# Tuning a minibinder against a Gcp-like domain-containing protein from the Patescibacteria group

Target sequence: MEKNYLFLNTVNKDFPSFIIFNARGDFLFSEKFIPKQENIIEKLKTFFKKSKIKKEGISAILAIEGPGSFSGSRAGVTLANSFNFLFNTPVLGIKDSGDPVKKQIDKNMDKLKKIKASSTAKVYYKYPPNVT

Starting binder: MKLSEEEKKELEKMYKKFEKKAKKLFKKFEKKGGSKEDAVEAAEDLAFALLELAFKVWTLHLDKEEAAKIVRAAKKLAEKLFKYMVKEVEEKE

In silico complex, binder last:
């Protein structure tokens, strides 16, 4: 059975916001959107519908933790961890290395295949968290 | 940490909004004929409604355990409605 993975990015404006990729790191479907105050959950739902890949087919999530603005880093981590809490999908959080997104995905593929359902992401703040 | 009265009211409002949406999705499933395809669609919409609730609750930066109680309650309701959908599909086969 082919396993698929979800990349979540609310931090780096140069990367797609969502990518579904397979165990070889091949992009199956991706979407970049202009950030707004609108419902990121509705955008994710539409993304899955367009991809024709069901959320149950996602074996793990790779989430960008930062560095970046507090609100940008928090949104993606919260989304990934909500997904984990509800559906037991393992989450691997990474810091954006500045490398191309494909390279960052490939670098973390072996770890993604091994993480447990208890694995979650943590917000990486560029600034102190006392503003939250 | 304890929740303020304002925080309690906000969580209750969010749960009730989810509950209302979940029951509407179940009723829509039944009105469409309650087929297997209708159940799959309703279950997907319900899962994303649940995800939306969890996302909003966790963005409120509340006590983790109190917030988890609301999300768990919503998850239980969603699971119950899904079980009813499956049962109705099986009864029509």
């Amino acid at each position: 059975m082919e396993k698929n993975y979800l990349f979540l990015n609310t931090v780096n404006k140069d990367f797609p916001s969502f990518i579904i990729f397979n165990a070889r790191g091949d992009f199956l479907f991706s979407e970049k959107f202009i950030p707004k105050q609108e419902n990121i959950i509705e955008k994710l739902k539409t993304f899955f519908k367009k991809s024709k890949i069901k959320k149950e087919g996602i074996s793990a999530i790779l989430a960008i933790e930062g560095p970046g603005s507090f609100s940008g880093s928090r949104a993606g981590v919260t989304l990934a961890n909500s997904f984990n809490f509800l559906f037991n999908t393992p989450v691997l959080g990474i810091k954006d290395s500045g490398d191309p997104v494909k390279k960052q995905i490939d670098k973390n593929m072996d770890k993604l295949k091994k993480i447990k359902a208890s694995s979650t992401a943590k917000v990486y703040y560029k600034y102190p968290p006392n503003v939250t | 940490m304890k929740l303020s009265e304002e925080e309690k009211k906000e969580l209750e409002k969010m749960y009730k909004k989810f509950e209302k949406k979940a029951k509407k999705l179940f009723k829509k499933f039944e009105k469409k004929g309650g087929s297997k395809e209708d159940a799959v669609e309703a279950a997907e919409d319900l899962a994303f409604a649940l995800l939306e609730l969890a996302f909003k609750v966790w963005t409120l930066h509340l006590d983790k355990e109190e917030a988890a109680k609301i999300v768990r309650a919503a998850k239980k309701l969603a699971e119950k409605l899904f079980k009813y959908m499956v049962k109705e599909v099986e009864e029509k086969e």

All structures and outcomes here were computed, not measured in an assay.

## 1. Position 45

Changing D to W at position 45 of the starting binder, the first baseline, was expected to weaken the complex greatly. On binder helix 2, D45 had formed a salt bridge with target K45, which neutral tryptophan cannot replace. The mutant had no reliable pose, suggesting that this charge pair mattered.

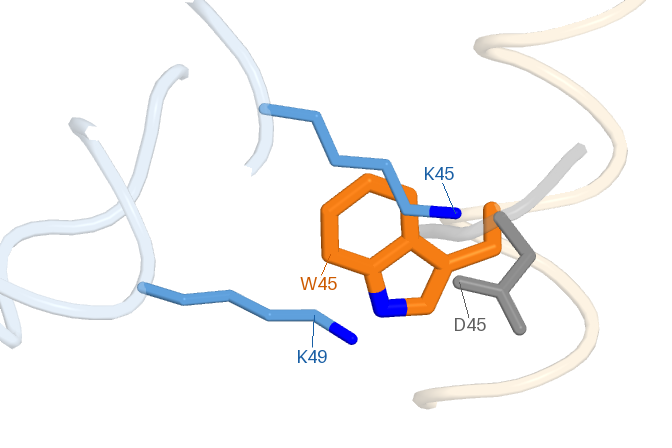
D to W at position 45, overlaid on the baseline pose near target K45 and K49, with the old side chain gray, the new one orange and target residues blue. Each close-up shows one of several predicted models, with close polar atoms joined by dashes; the discussion ignores those that don't recur across predictions.

## 2. Positions 47, 52, 55 and 71

This mutant combined A to P at position 47, E to D at 52, F to Y at 55 and V to L at 71. In predicted binding, it was a step backward. Each new side chain kept its predecessor's partners, but binder T59 lost its backbone hydrogen bond to target R74, and binder R72 left target F85. Proline may have strained helix 2, though no change was tested alone.

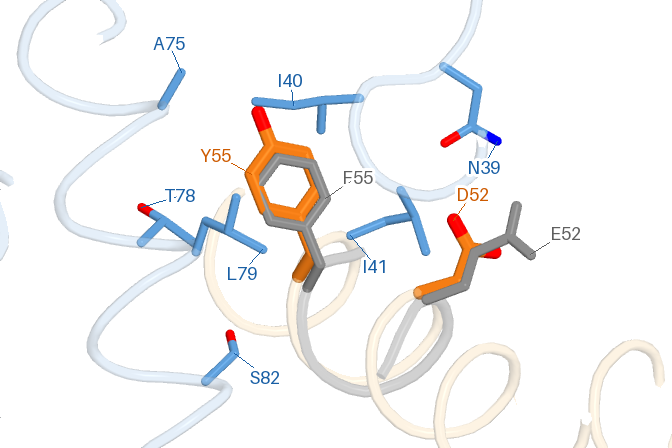
F to Y at position 55 and E to D at 52, near target I40, I41 and L79.

## 3. Positions 48 and 60

With F to L at position 48 and L to A at 60, predicted affinity moved downward. Binder F48 had nestled against target L44, K45, F48 and K55, whereas the smaller leucine reached only K45. Binder loop residue L60 had merely grazed target R74, so lost aromatic packing seemed the likelier cause. Binder T59 also switched from target R74 to Q37.

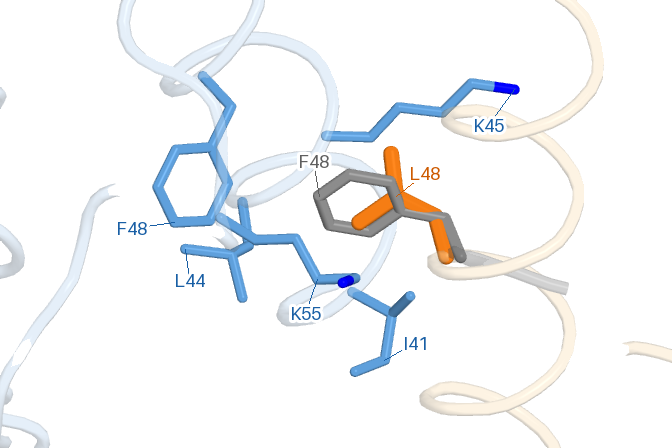
F to L at position 48, near target L44, K45, F48 and K55.

## 4. Positions 47 and 52

With A to D at position 47 and E to D at 52, the modelled interaction was favoured, and this mutant became the baseline. Binder D47 kept alanine's contacts with target K55 and F87 and added a salt bridge to K55, despite lying near the like-charged target E56. Binder D52 still touched target I41, and binder A68 gained contact with target F85. The salt bridge was a plausible contributor, but the two changes were never separated.

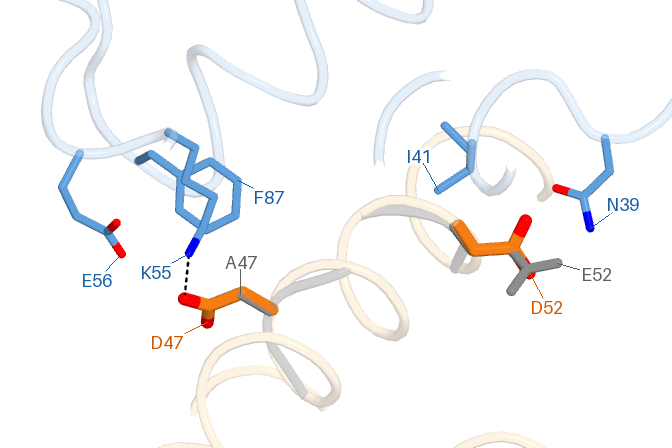
A to D at position 47 and E to D at 52, near target I41, K55, E56 and F87.

## 5. Positions 45 and 48

What D to L at position 45 and F to E at 48 did, basically, was reduce predicted binding sharply. No dependable pose emerged. Leucine removed the charge that paired with target K45, while glutamate put a charge where a ring had met target L44 and F48. Either could have been responsible.

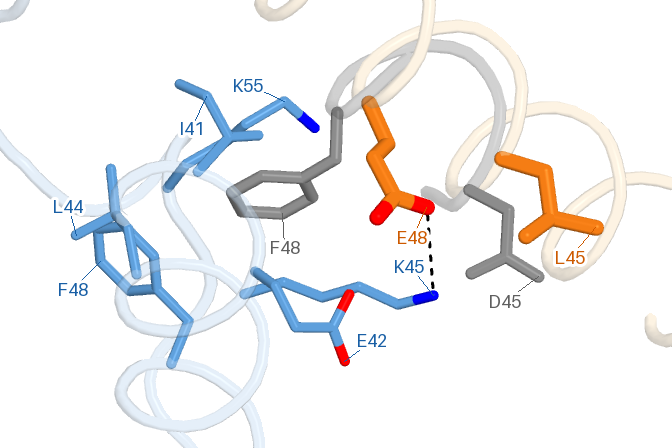
F to E at position 48 and D to L at 45, near target L44, K45 and F48.

## 6. Positions 45, 47, 55 and 75

Together, D to R at position 45, D to N at 47, F to E at 55 and K to G at 75 produced much looser predicted binding than the baseline, with no trustworthy pose. The mutant gave up the acids facing target K45 and K55, charged a hydrophobic contact and removed the side chain that met target L86. Blame could not be apportioned.

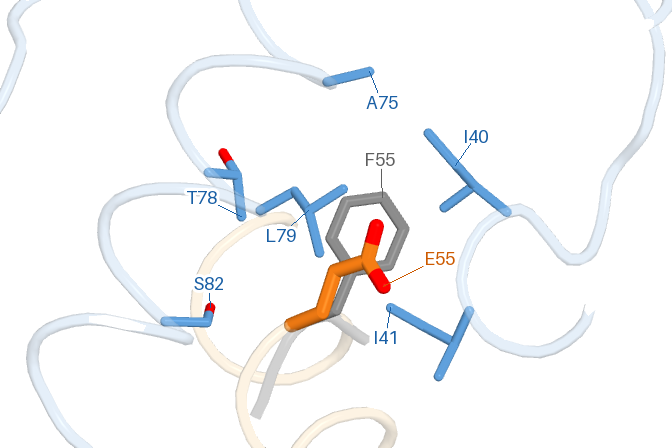
F to E at position 55, overlaid on the baseline pose near target I40, I41 and L79.

## 7. Positions 58 and 72

Changing W to R at position 58 and R to M at 72 was expected to weaken the complex. Binder R58 kept the backbone hydrogen bond to target R74 and the contact with S82, but traded target F85 for T78. Binder M72, on helix 3, touched F85 as arginine had. Losing a ring beside F85 may have been the cost.

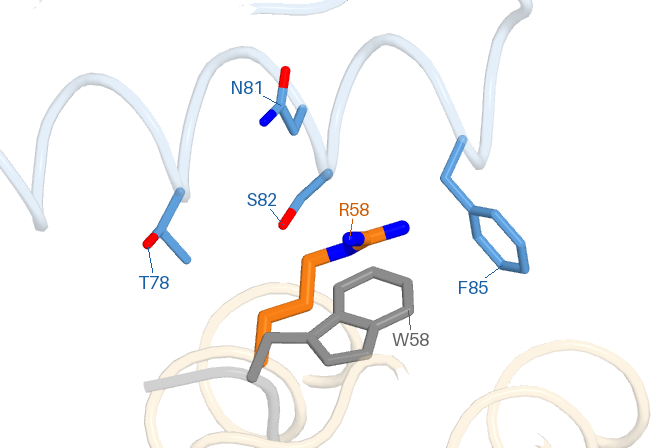
W to R at position 58, near target T78, S82 and F85.

## 8. Positions 44 and 72

In predicted binding, E to H at position 44 with R to W at 72 was a large step backward. Binder H44 reached target K45, where glutamate had made no lasting contact, but binder W72 only brushed target F85. Binder F48 also lost target K55, and binder A68 lost F85. One new contact apparently did not compensate for disturbing established ones.

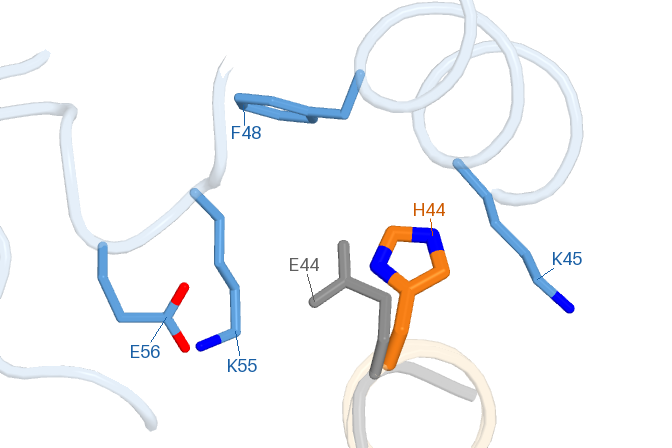
E to H at position 44, near target K45, F48 and K55.

## 9. Position 59

Under T to S at position 59, predicted affinity hardly moved, and the baseline kept threonine. Serine preserved the backbone hydrogen bond to target R74 and added a hydrogen bond to target Q37, which binder F55 now also touched. Exposed hydrogen bonds compete with water, which may explain the lack of gain.

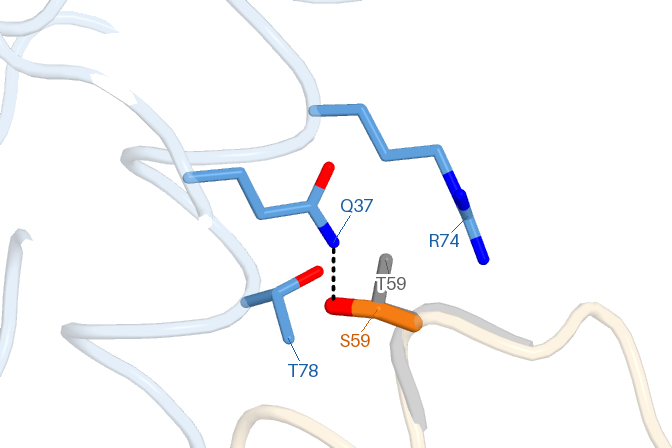
T to S at position 59, near target Q37, R74 and T78.

## 10. Position 61

With H to Y at position 61, the modelled interaction was disfavoured. In the binder's loop, H61 had rested against target R74 and hydrogen-bonded to it; the larger tyrosine found no stable partner. Binder A68 also lost target F85, and binder K75 lost its hydrogen bond to target L86, suggesting that helix 3 had shifted.

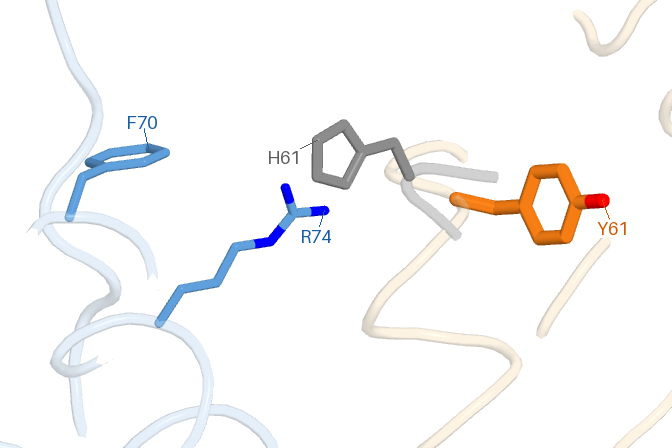
H to Y at position 61, near target F70 and R74.

## 11. Position 55

Changing F to Q at position 55 reduced predicted binding. Binder F55 had covered a largely hydrophobic patch of target I40, I41, A75, T78 and L79. Glutamine kept T78 and L79 and made backbone hydrogen bonds with target A75 and S82, but left both isoleucines. Polar bonds seemed a poor substitute for burying that surface.

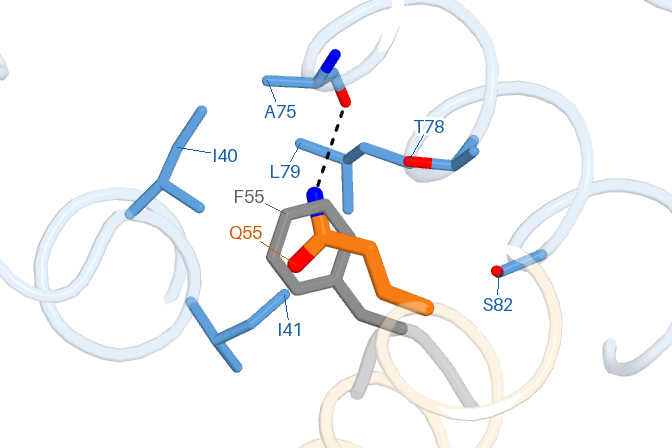
F to Q at position 55, near target I40, I41, A75, T78, L79 and S82.

## 12. Position 51

Compared with the baseline, L to F at position 51 produced much looser predicted binding. Leucine had sat among target I41, L79, S82, F83 and L86. Phenylalanine exchanged L79 for target F87, while binder F48 lost contact with target F48. The ring was suitably hydrophobic but probably too bulky for this site.

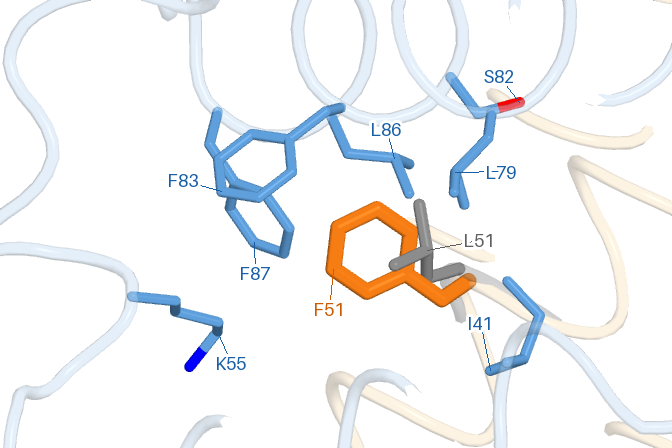
L to F at position 51, near target I41, L79, F83, L86 and F87.

## 13. Position 75

Changing K to Y at position 75 was expected to weaken the complex severely, and left the pose uncertain. From helix 3, binder K75 had lain against target L86 and hydrogen-bonded to its backbone. A stiff ring presumably could not mimic lysine's flexible chain and terminal amine.

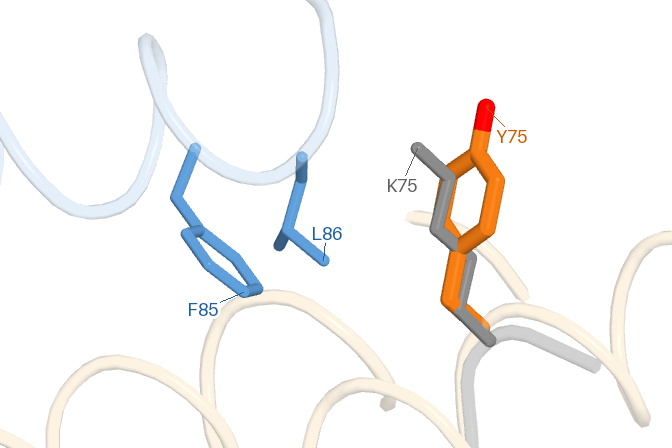
K to Y at position 75, overlaid on the baseline pose near target F85 and L86.

## 14. Positions 55 and 71

In predicted binding, F to N at position 55 with V to S at 71 fell far behind the baseline. Binder N55 touched target I41 and hydrogen-bonded to the backbone of L79, but abandoned target I40, A75 and T78. Binder S71 still met target F85. Both changes removed nonpolar surface, and the result was consistent with the earlier glutamine mutant.

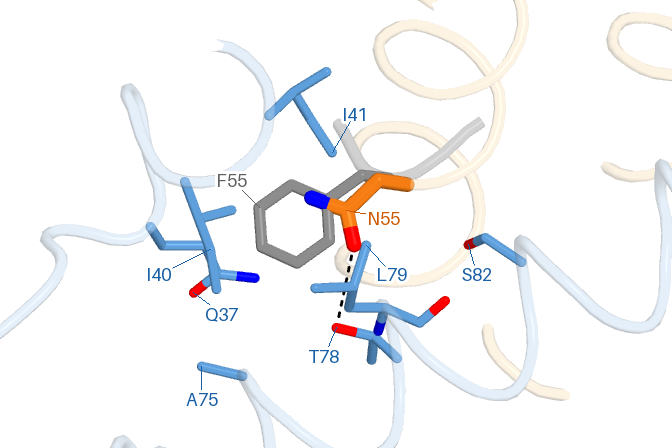
F to N at position 55, near target I40, I41 and L79.

## 15. Position 58

Under W to F at position 58, predicted affinity moved upward, and this mutant became the baseline. Phenylalanine stayed against target S82 and F85, though the backbone hydrogen bond to target R74 disappeared. Unlike arginine, it kept a ring beside F85. The smaller ring may have fitted better, but the contacts alone did not explain the gain.

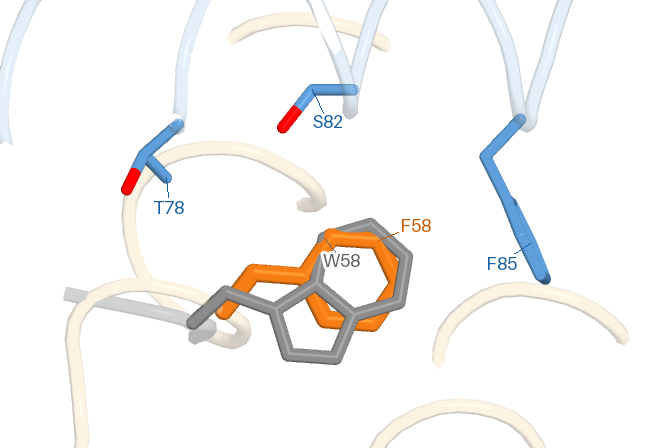
W to F at position 58, near target T78, S82 and F85.

## 16. Positions 47, 48, 50 and 55

With D to G at position 47, F to V at 48, L to Y at 50 and F to T at 55, the modelled interaction was strongly disfavoured, and no credible pose remained. The mutant removed the acid facing target K55 and two well-packed rings, and enlarged a side chain touching target L86. These effects could not be disentangled.

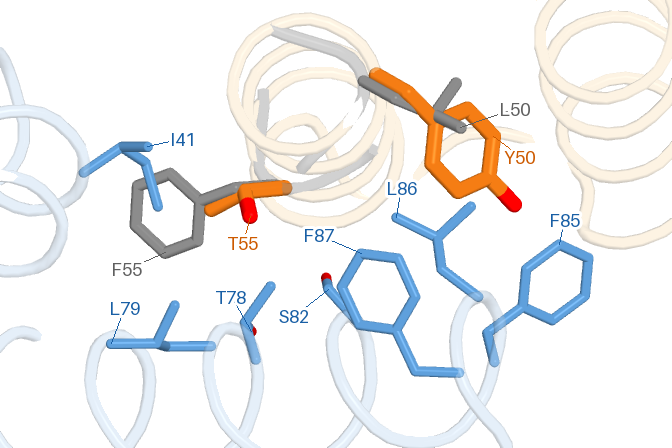
F to T at position 55 and L to Y at 50, overlaid on the baseline pose near target I41, L79 and L86.

## 17. Positions 10, 39, 53 and 62

Combining E to M at position 10, A to G at 39, L to F at 53 and L to V at 62 boosted predicted binding, and all were kept. These binder positions, in helix 1, helix 2 and the following loop, made no persistent target contact before or after. Contacts therefore offered no explanation, although the binder's own packing may have shifted.

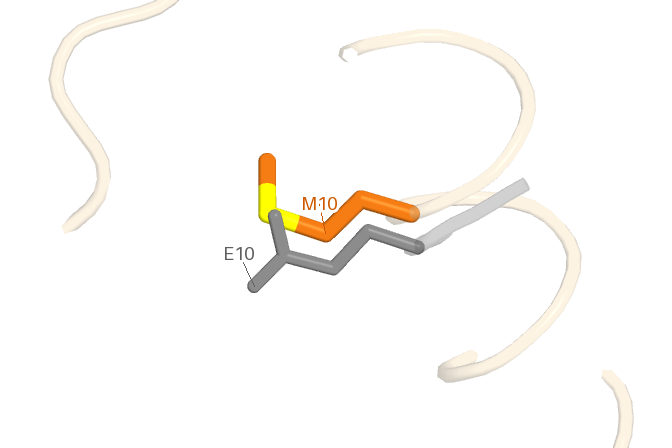
E to M at position 10, with no target residue close enough to be drawn.

## What the predictions favoured

Mutant 17 was the best design overall, with a confidently modelled interface and much stronger predicted binding than the start. It carried the changes from mutants 4, 15 and 17.

Final binder: MKLSEEEKKMLEKMYKKFEKKAKKLFKKFEKKGGSKEDGVEAAEDLDFALLDFAFKVFTLHVDKEEAAKIVRAAKKLAEKLFKYMVKEVEEKE

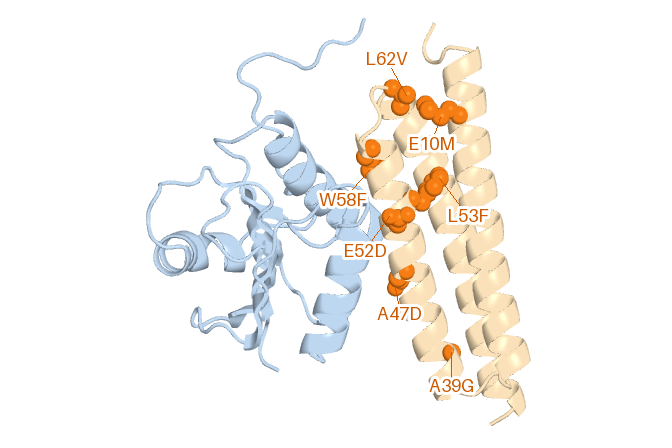
The final complex, with the target pale blue, the binder pale orange and side chains that differ from the start as orange spheres.

The predictions favoured a hydrophobic face on binder helix 2: F48 against target L44 and F48, L51 among target I41, L79, F83 and L86, and F55 across target I40, I41 and L79. Beside target F85, binder position 58 did better with phenylalanine than tryptophan.

Around this core, they favoured binder D45 facing target K45 and, less certainly, binder D47 facing target K55. Binder K75 suited the backbone of target L86, while binder A68, V71 and R72 lined target F85. Binder position 59 accepted threonine or serine. Position 61 preferred histidine to tyrosine, though its final partner was target V131 rather than R74.

The changes to avoid, by these predictions, were removing the acid at binder position 45, placing polar side chains at 55, introducing rings at 51 or 75 and, probably, shrinking 48.